# Reading a nanobody interface, change by change

The starting design is a nanobody whose three binding loops, CDR1 to CDR3, rest against the helices and loops of a transcriptional regulator from Alphaproteobacteria.

Target: MLSGIQIKMARSALDWSLKDLADACGLSEKTIRRLESERMIQSTTVKTLTLVKSTLEAAGIEFLGTPDDRPGIRIGRPSSKCE

Starting nanobody: QVQLQESGGGLVQAGGSLRLSCAASGTSSIILLMGWYRQAPGKEREFVAAIHLSGYPNYADSVKGRFTISRDNAKNTVYLQMNSLKPEDTAVYYCAVPAVPRRSRRLRSYWGQGTQVTVSS

In silico complex, binder last:
């Protein structure tokens, strides 16, 4: 469960544009912008949230809290397959 | 630096099949999205298919139902199974990935050299 502000925080921490996140997820910029505007993301499909969340986590973002309880992020290292 | 090695192109008769492969090397970072693009003579490069690290695929309308994309995350390799090939599928097929280099959070795009697919009528 994520809020739009948590996605925006994560993208900003990575210094990614809307286009960067859209390209990394295989989604449109319009979809990303819509998600970032929602206080509590109730995605029309589990797929869209899965794509965005897993992309940001693989890039090093840890999501903390919930939309209703101290929503935040922590910045770590990008995921690795060979270590 | 990500390096992409494409293989599997060739000449095939209409209605035939080919399987393209693209292996990514040169980084320990996970590849977020792996995709295929193609460019026919005299045309602009166009999107064909892509597959996300979660396994979710996307296809151009022109290839839906005929092409299947898959990936092996352990090998950082993407596959494109092309069935029911048509002469209009003739093109150079390029593998492309957005990736996050280990020393940077900046997203970068990497492209392969291309592999020729020729479908004779």
């Amino acid at each position: 469960m994520l809020s739009g502000i948590q996605i925006k925080m994560a993208r900003s921490a990575l210094d990614w544009s809307l286009k960067d996140l859209a390209d990394a997820c295989g989604l449109s910029e319009k979809t990303i912008r819509r998600l970032e505007s929602e206080r509590m993301i109730q995605s029309t499909t589990v797929k869209t949230l899965t794509l965005v969340k897993s992309t940001l986590e693989a890039a090093g973002i840890e999501f903390l809290g919930t939309p209703d309880d101290r929503p935040g992020i922590r910045i770590g290292r990008p995921s690795s397959k060979c270590e | 630096q990500v390096q992409l090695q494409e293989s599997g192109g060739g000449l095939v008769q209409a209605g035939g099949s080919l399987r393209l492969s693209c292996a990514a090397s040169g980084t320990s970072s996970i590849i977020l999205l792996m995709g295929w693009y193609r460019q026919a003579p005299g045309k602009e490069r166009e999107f064909v298919a892509a597959i996300h690290l979660s396994g979710y695929p996307n296809y151009a309308d022109s290839v839906k139902g005929r092409f299947t994309i898959s990936r092996d995350n352990a090998k950082n390799t993407v596959y494109l199974q092309m069935n029911s090939l048509k002469p209009e599928d003739t093109a150079v097929y390029y593998c492309a990935v957005p990736a996050v280099p280990r020393r940077s959070r900046r997203l970068r795009s990497y492209w392969g050299q291309g592999t020729q697919v020729t479908v004779s009528s």

All structures and effects on binding here are computed, not measured. Numbering runs sequentially along each chain, without an antibody scheme.

In CDR1, I30 lies against target A58 and S79, and L33 against target G26. In CDR2, H52 and Y56 meet the target helix bearing K47, L51 and T55, while N58 reaches target G26. CDR3 gathers V100, R105 and L107 around target W16. Each mutant is built from and compared with the reference, the best design so far.

## CDR2 and CDR1 along the target's helices

Q: What does N to K at position 58, in CDR2, do?

A: Predicted affinity increases, and this mutant becomes the reference. Asparagine hydrogen-bonds to the backbone of target G26, whereas lysine only grazes that residue, so the contacts do not explain the gain.

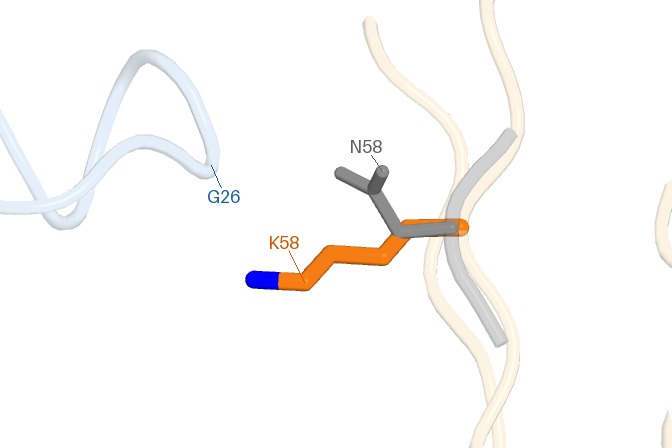
N to K at position 58 beside target G26, with the old side chain gray, the new one orange and the target blue. Dashes in these pictures mark polar contacts in a single prediction; the text counts only contacts that most of the models share.

Q: What about L to D at position 33 with Y to T at position 56?

A: The mutant ranks far worse and cannot be placed reliably. In the reference, L33 skims target D23, A24 and G26, and Y56 covers target K47, T50 and L51. An acid near target D23, the missing ring, or both could be responsible.

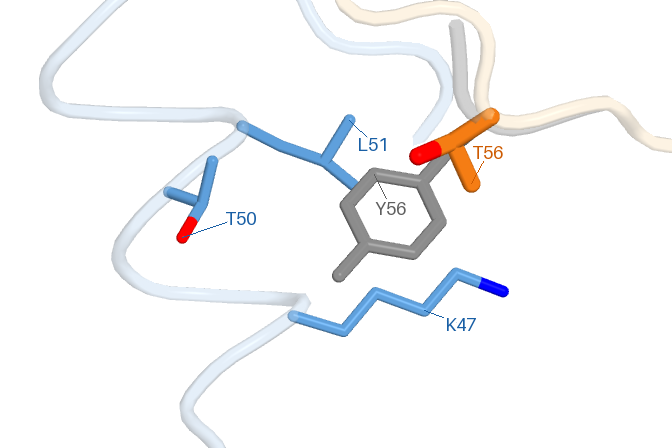
Y to T at position 56, overlaid on the reference pose, with target K47, T50 and L51.

Q: Within CDR1, how does S to K at position 29 fare with L to P at position 33?

A: Predicted affinity decreases sharply, and no dependable pose emerges. Both original residues make only light contact, S29 with target P78 through K81. Proline may distort the loop, but its effect is not separated from the lysine's.

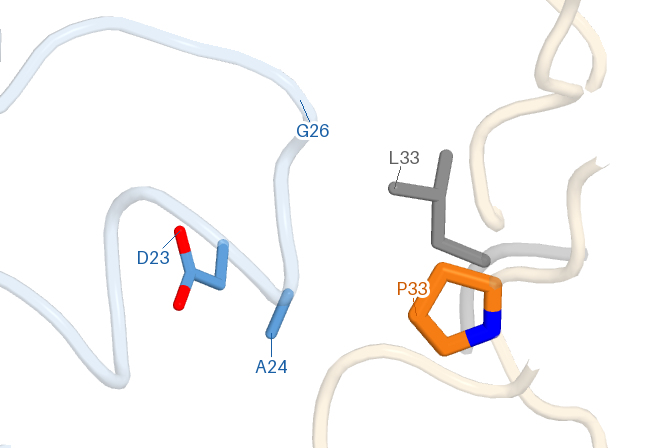
L to P at position 33, overlaid on the reference pose, with target D23, A24 and G26.

Q: Suppose we pair I to F at position 30 with S to R at position 54?

A: This ranks far worse, with an uncertain placement. The reference's I30 lies against target S79, their backbones hydrogen-bonded, while binder S54 brushes target T50, L51 and S54. Either larger side chain may lack room.

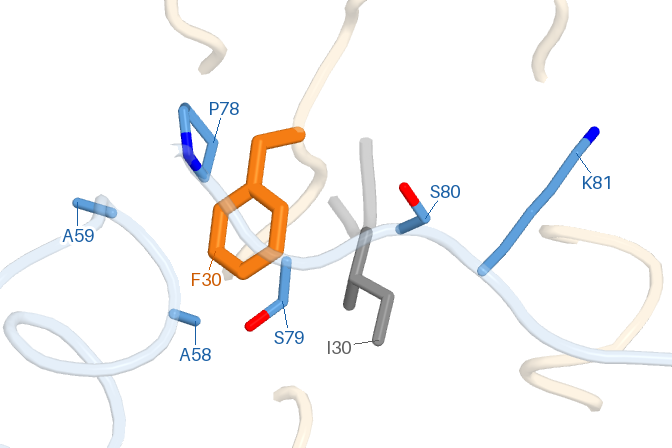
I to F at position 30, overlaid on the reference pose, with target A58, A59 and P78 through K81.

Q: And S to N at position 54 alone?

A: Predicted affinity decreases greatly. Asparagine turns serine's light touch into a hydrogen bond with target S54, but binder Y56 loses its packing against target T50. The new bond may come at the expense of a neighbour's fit.

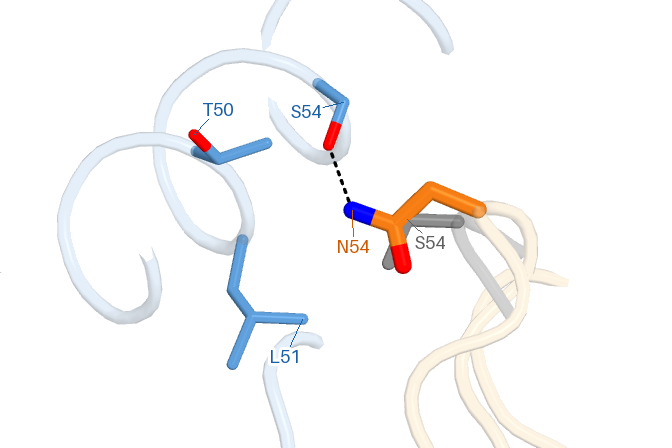
S to N at position 54, with target T50, L51 and S54.

## CDR1 and the target's tail

Q: What follows from S to I at position 28?

A: Predicted affinity is essentially unchanged, and the reference stays. The backbone hydrogen bond to target K81 disappears and isoleucine finds no lasting partner, but binder L32 gains contact with target T55, perhaps compensating.

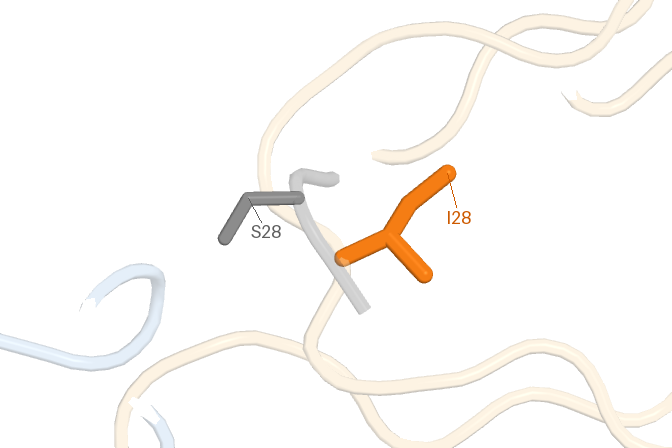
S to I at position 28, with the old binder overlaid on the new pose.

Q: How about I to Y at position 30 with S to N at position 54?

A: The pair ranks far worse and yields no trustworthy pose, so the fate of the contacts with target S79 is unknown. Because the asparagine is already costly alone, we cannot single out the tyrosine.

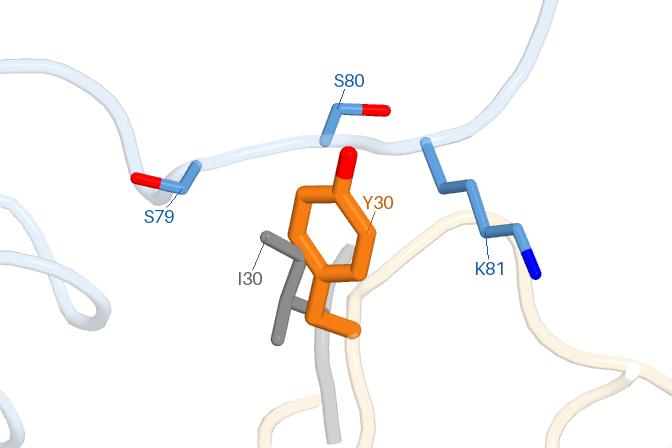
I to Y at position 30, with target S79, S80 and K81.

## The helical face and the patch around target W16

Q: What happens with H to L at position 52 and Y to D at position 56?

A: They are expected to reduce affinity severely, and the placement becomes unreliable. Binder H52 nestles against target C25 and L51 and hydrogen-bonds to target T55 and the L51 backbone. Leucine's side chain cannot form such bonds, and aspartate lacks tyrosine's broad surface, so either loss could matter.

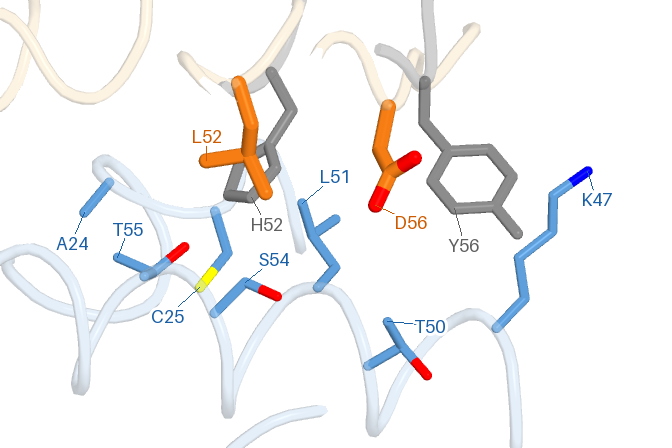
H to L at position 52 and Y to D at position 56, with target C25, K47, T50, L51 and T55.

Q: Where does L to V at position 33, with V to P at position 100 in CDR3, rank?

A: Far worse, with no settled pose. Binder L33 only skims the surface near target G26, and V100 just reaches target W16 and P78. Such light contacts explain little, though altered loop shape is a possibility.

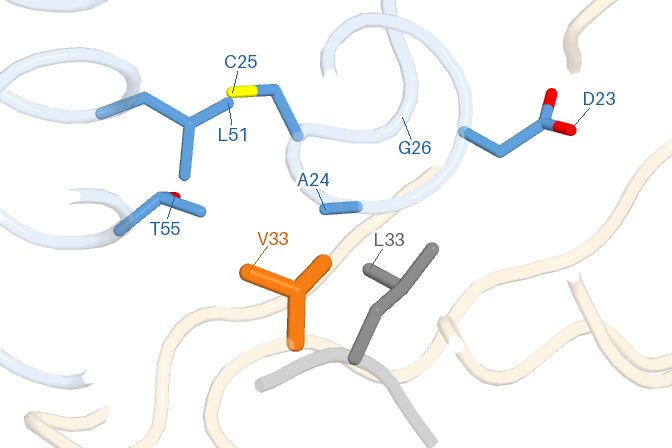
L to V at position 33, with target D23 through G26, L51 and T55.

Q: What of L to I at position 32 with L to W at position 33?

A: Predicted affinity decreases. Tryptophan engages more than leucine, pressing on target C25 and G26 and hydrogen-bonding to the target's A24 backbone, but isoleucine gives up L32's packing against target W16 and A24. The pose shifts: binder P101 gains target W16 and D20, while H52, Y56 and L107 lose their packing against target C25, T50 and W16, respectively. The losses apparently outweigh the gains.

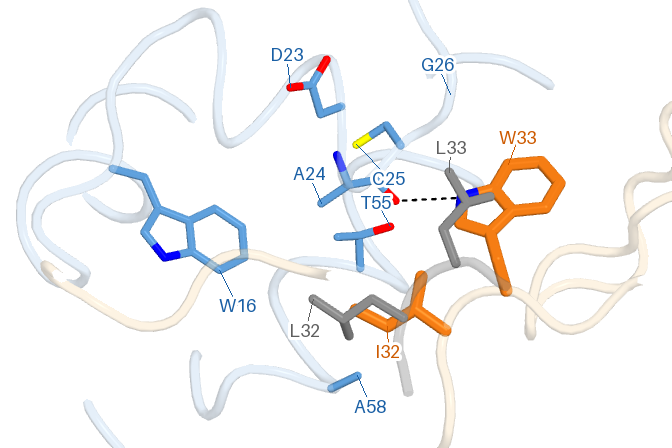
L to I at position 32 and L to W at position 33, with target W16, A24, C25, G26 and T55.

Q: And L to M at position 32 with R to Y at position 105, in CDR3?

A: This ranks better, and both changes enter the reference. Methionine keeps target A24 and trades target W16 for T55, A58 and A59, suggesting that its flexible, nonpolar chain fits between the helices. Tyrosine retains arginine's packing against target L14 and backbone hydrogen bond to target W16. Elsewhere, binder A74 gains target C82 and L107 loses target A24. Neither change can take sole credit.

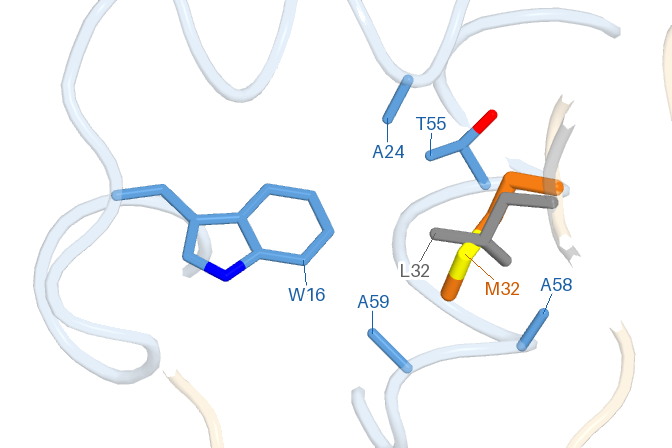
L to M at position 32, with target W16, A24, T55, A58 and A59.

## CDR2 and the helix around target L51

Q: How does S to N at position 54 behave in this new background?

A: It again ranks far worse. Asparagine, like serine, only brushes the helix. Binder I30 gains contact with target P78 and S80, and V100 with target W16, but CDR1 loses its backbone bonds to target S79 and K81, and M32 loses target T55. The cost seems to arise elsewhere in the interface.

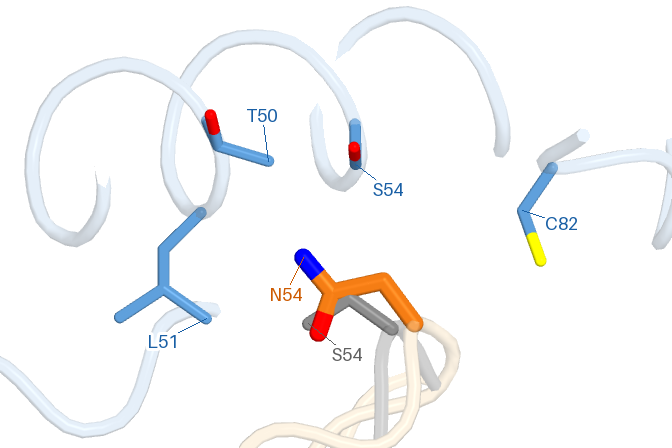
S to N at position 54, with target T50, L51, S54 and C82.

Q: What does Y to D at position 56 do by itself?

A: It is expected to reduce affinity. Aspartate still contacts target K47 and L51 and forms a salt bridge with that lysine, while binder R106 forms another with target D15. Packing against target T50 is lost, however, and charge pairing apparently cannot replace the ring.

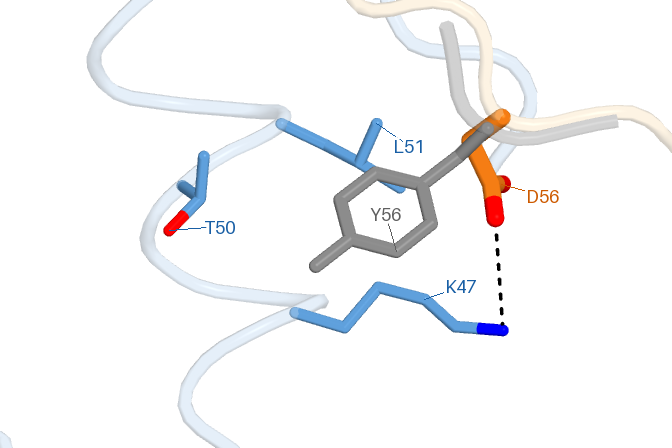
Y to D at position 56, with target K47, T50 and L51.

Q: Suppose H to Y at position 52 accompanies Y to E at position 56?

A: Predicted affinity decreases steeply, leaving no credible pose. Tyrosine may be too large for histidine's hydrogen-bonded niche by target L51 and T55, and glutamate removes the neighbouring ring. Their effects cannot be separated.

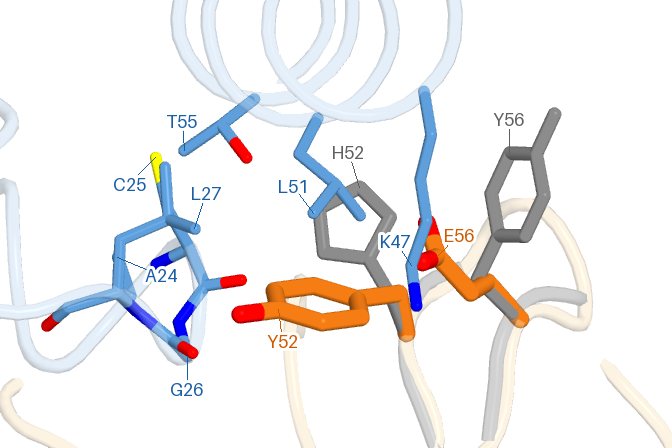
H to Y at position 52 and Y to E at position 56, overlaid on the reference pose, with target C25, K47, L51 and T55.

Q: What about Y to L at position 56?

A: The mutant ranks worse. Leucine keeps target K47 and L51 but, like aspartate, misses target T50, and binder A74 loses target C82. This suggests that tyrosine's reach and flat shape matter beyond hydrophobicity alone.

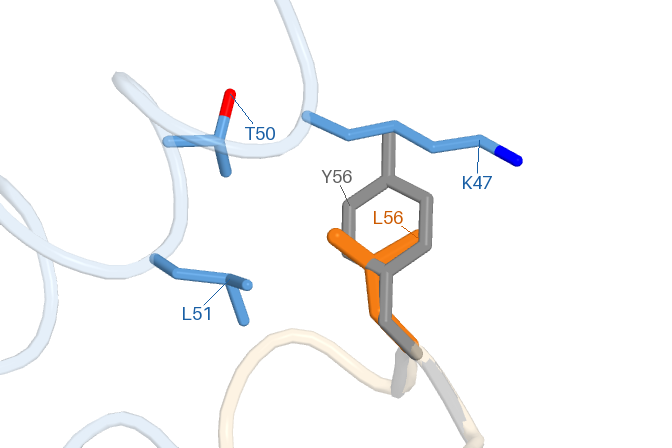
Y to L at position 56, with target K47, T50 and L51.

## CDR1 beside target P78

Q: What comes of S to G at position 28 with S to N at position 29?

A: The pair is expected to enhance affinity and joins the reference. Glycine preserves the backbone bond to target K81, while asparagine settles against target P78, which serine only grazes. Binder Y105 also gains packing against target I75 and a hydrogen bond to the target's G76 backbone.

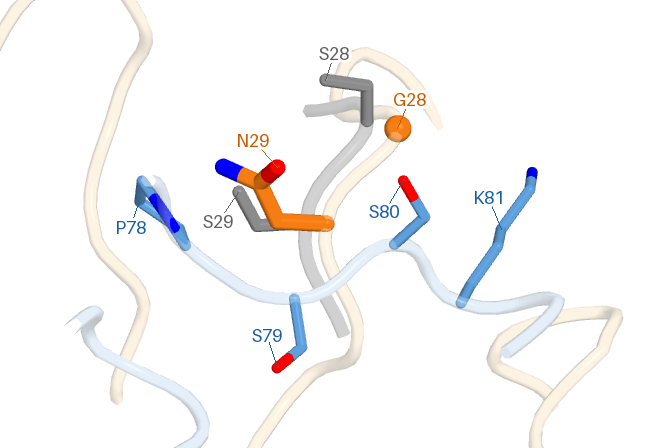
S to G at position 28 and S to N at position 29, with target P78 through K81.

Q: What does N to S at position 29 do, with G28 retained?

A: Predicted affinity decreases, so N29 stays. Serine returns to skimming target P78 through K81, and a new backbone bond between binder A74 and target K81 does not make up the difference. This isolates a contribution from asparagine, plausibly its fit against the proline.

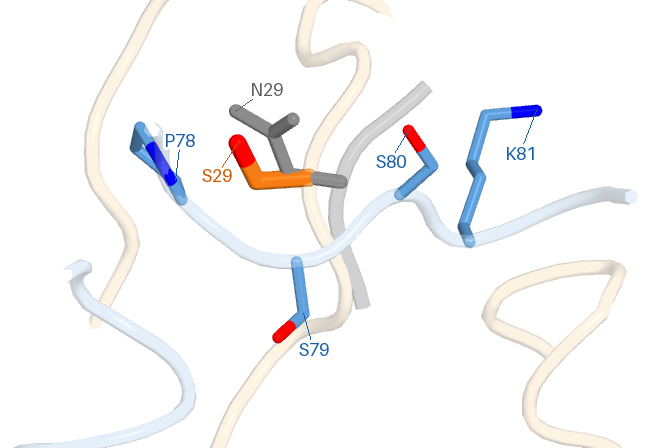
N to S at position 29, with target P78 through K81.

## The whole interface

The best design carries S to G at position 28, S to N at position 29, L to M at position 32, N to K at position 58 and R to Y at position 105. It ranks far better than the start, and its interface is predicted with confidence.

Final nanobody: QVQLQESGGGLVQAGGSLRLSCAASGTGNIIMLMGWYRQAPGKEREFVAAIHLSGYPKYADSVKGRFTISRDNAKNTVYLQMNSLKPEDTAVYYCAVPAVPRRSYRLRSYWGQGTQVTVSS

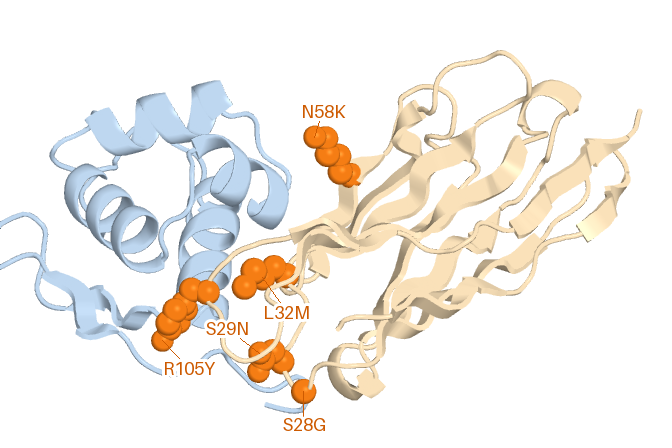
The final complex, with the target pale blue, the binder pale orange and side chains that differ from the start as orange spheres.

Against the target's helices, the predictions favor a hydrogen-bonding histidine at binder position 52, tyrosine's broad ring at 56 and a small serine at 54. They also prefer lysine to asparagine at 58, for unclear reasons. Along the target's tail, they favor asparagine at 29, flanked by G28 and I30, whose backbones pair with target K81 and S79. Flexible methionine at 32 and aromatic tyrosine at 105 are supported as a pair, while nonpolar L107, never varied, covers target W16, D20 and A24.

The predictions argue against asparagine at 54 and against aspartate or leucine at 56. Every mutant replacing I30, L33 or H52 also ranks lower, although each carries a second change. Above all, they disfavor gaining a hydrogen bond or salt bridge at the cost of the binder's packing along the helix around target T50 and L51.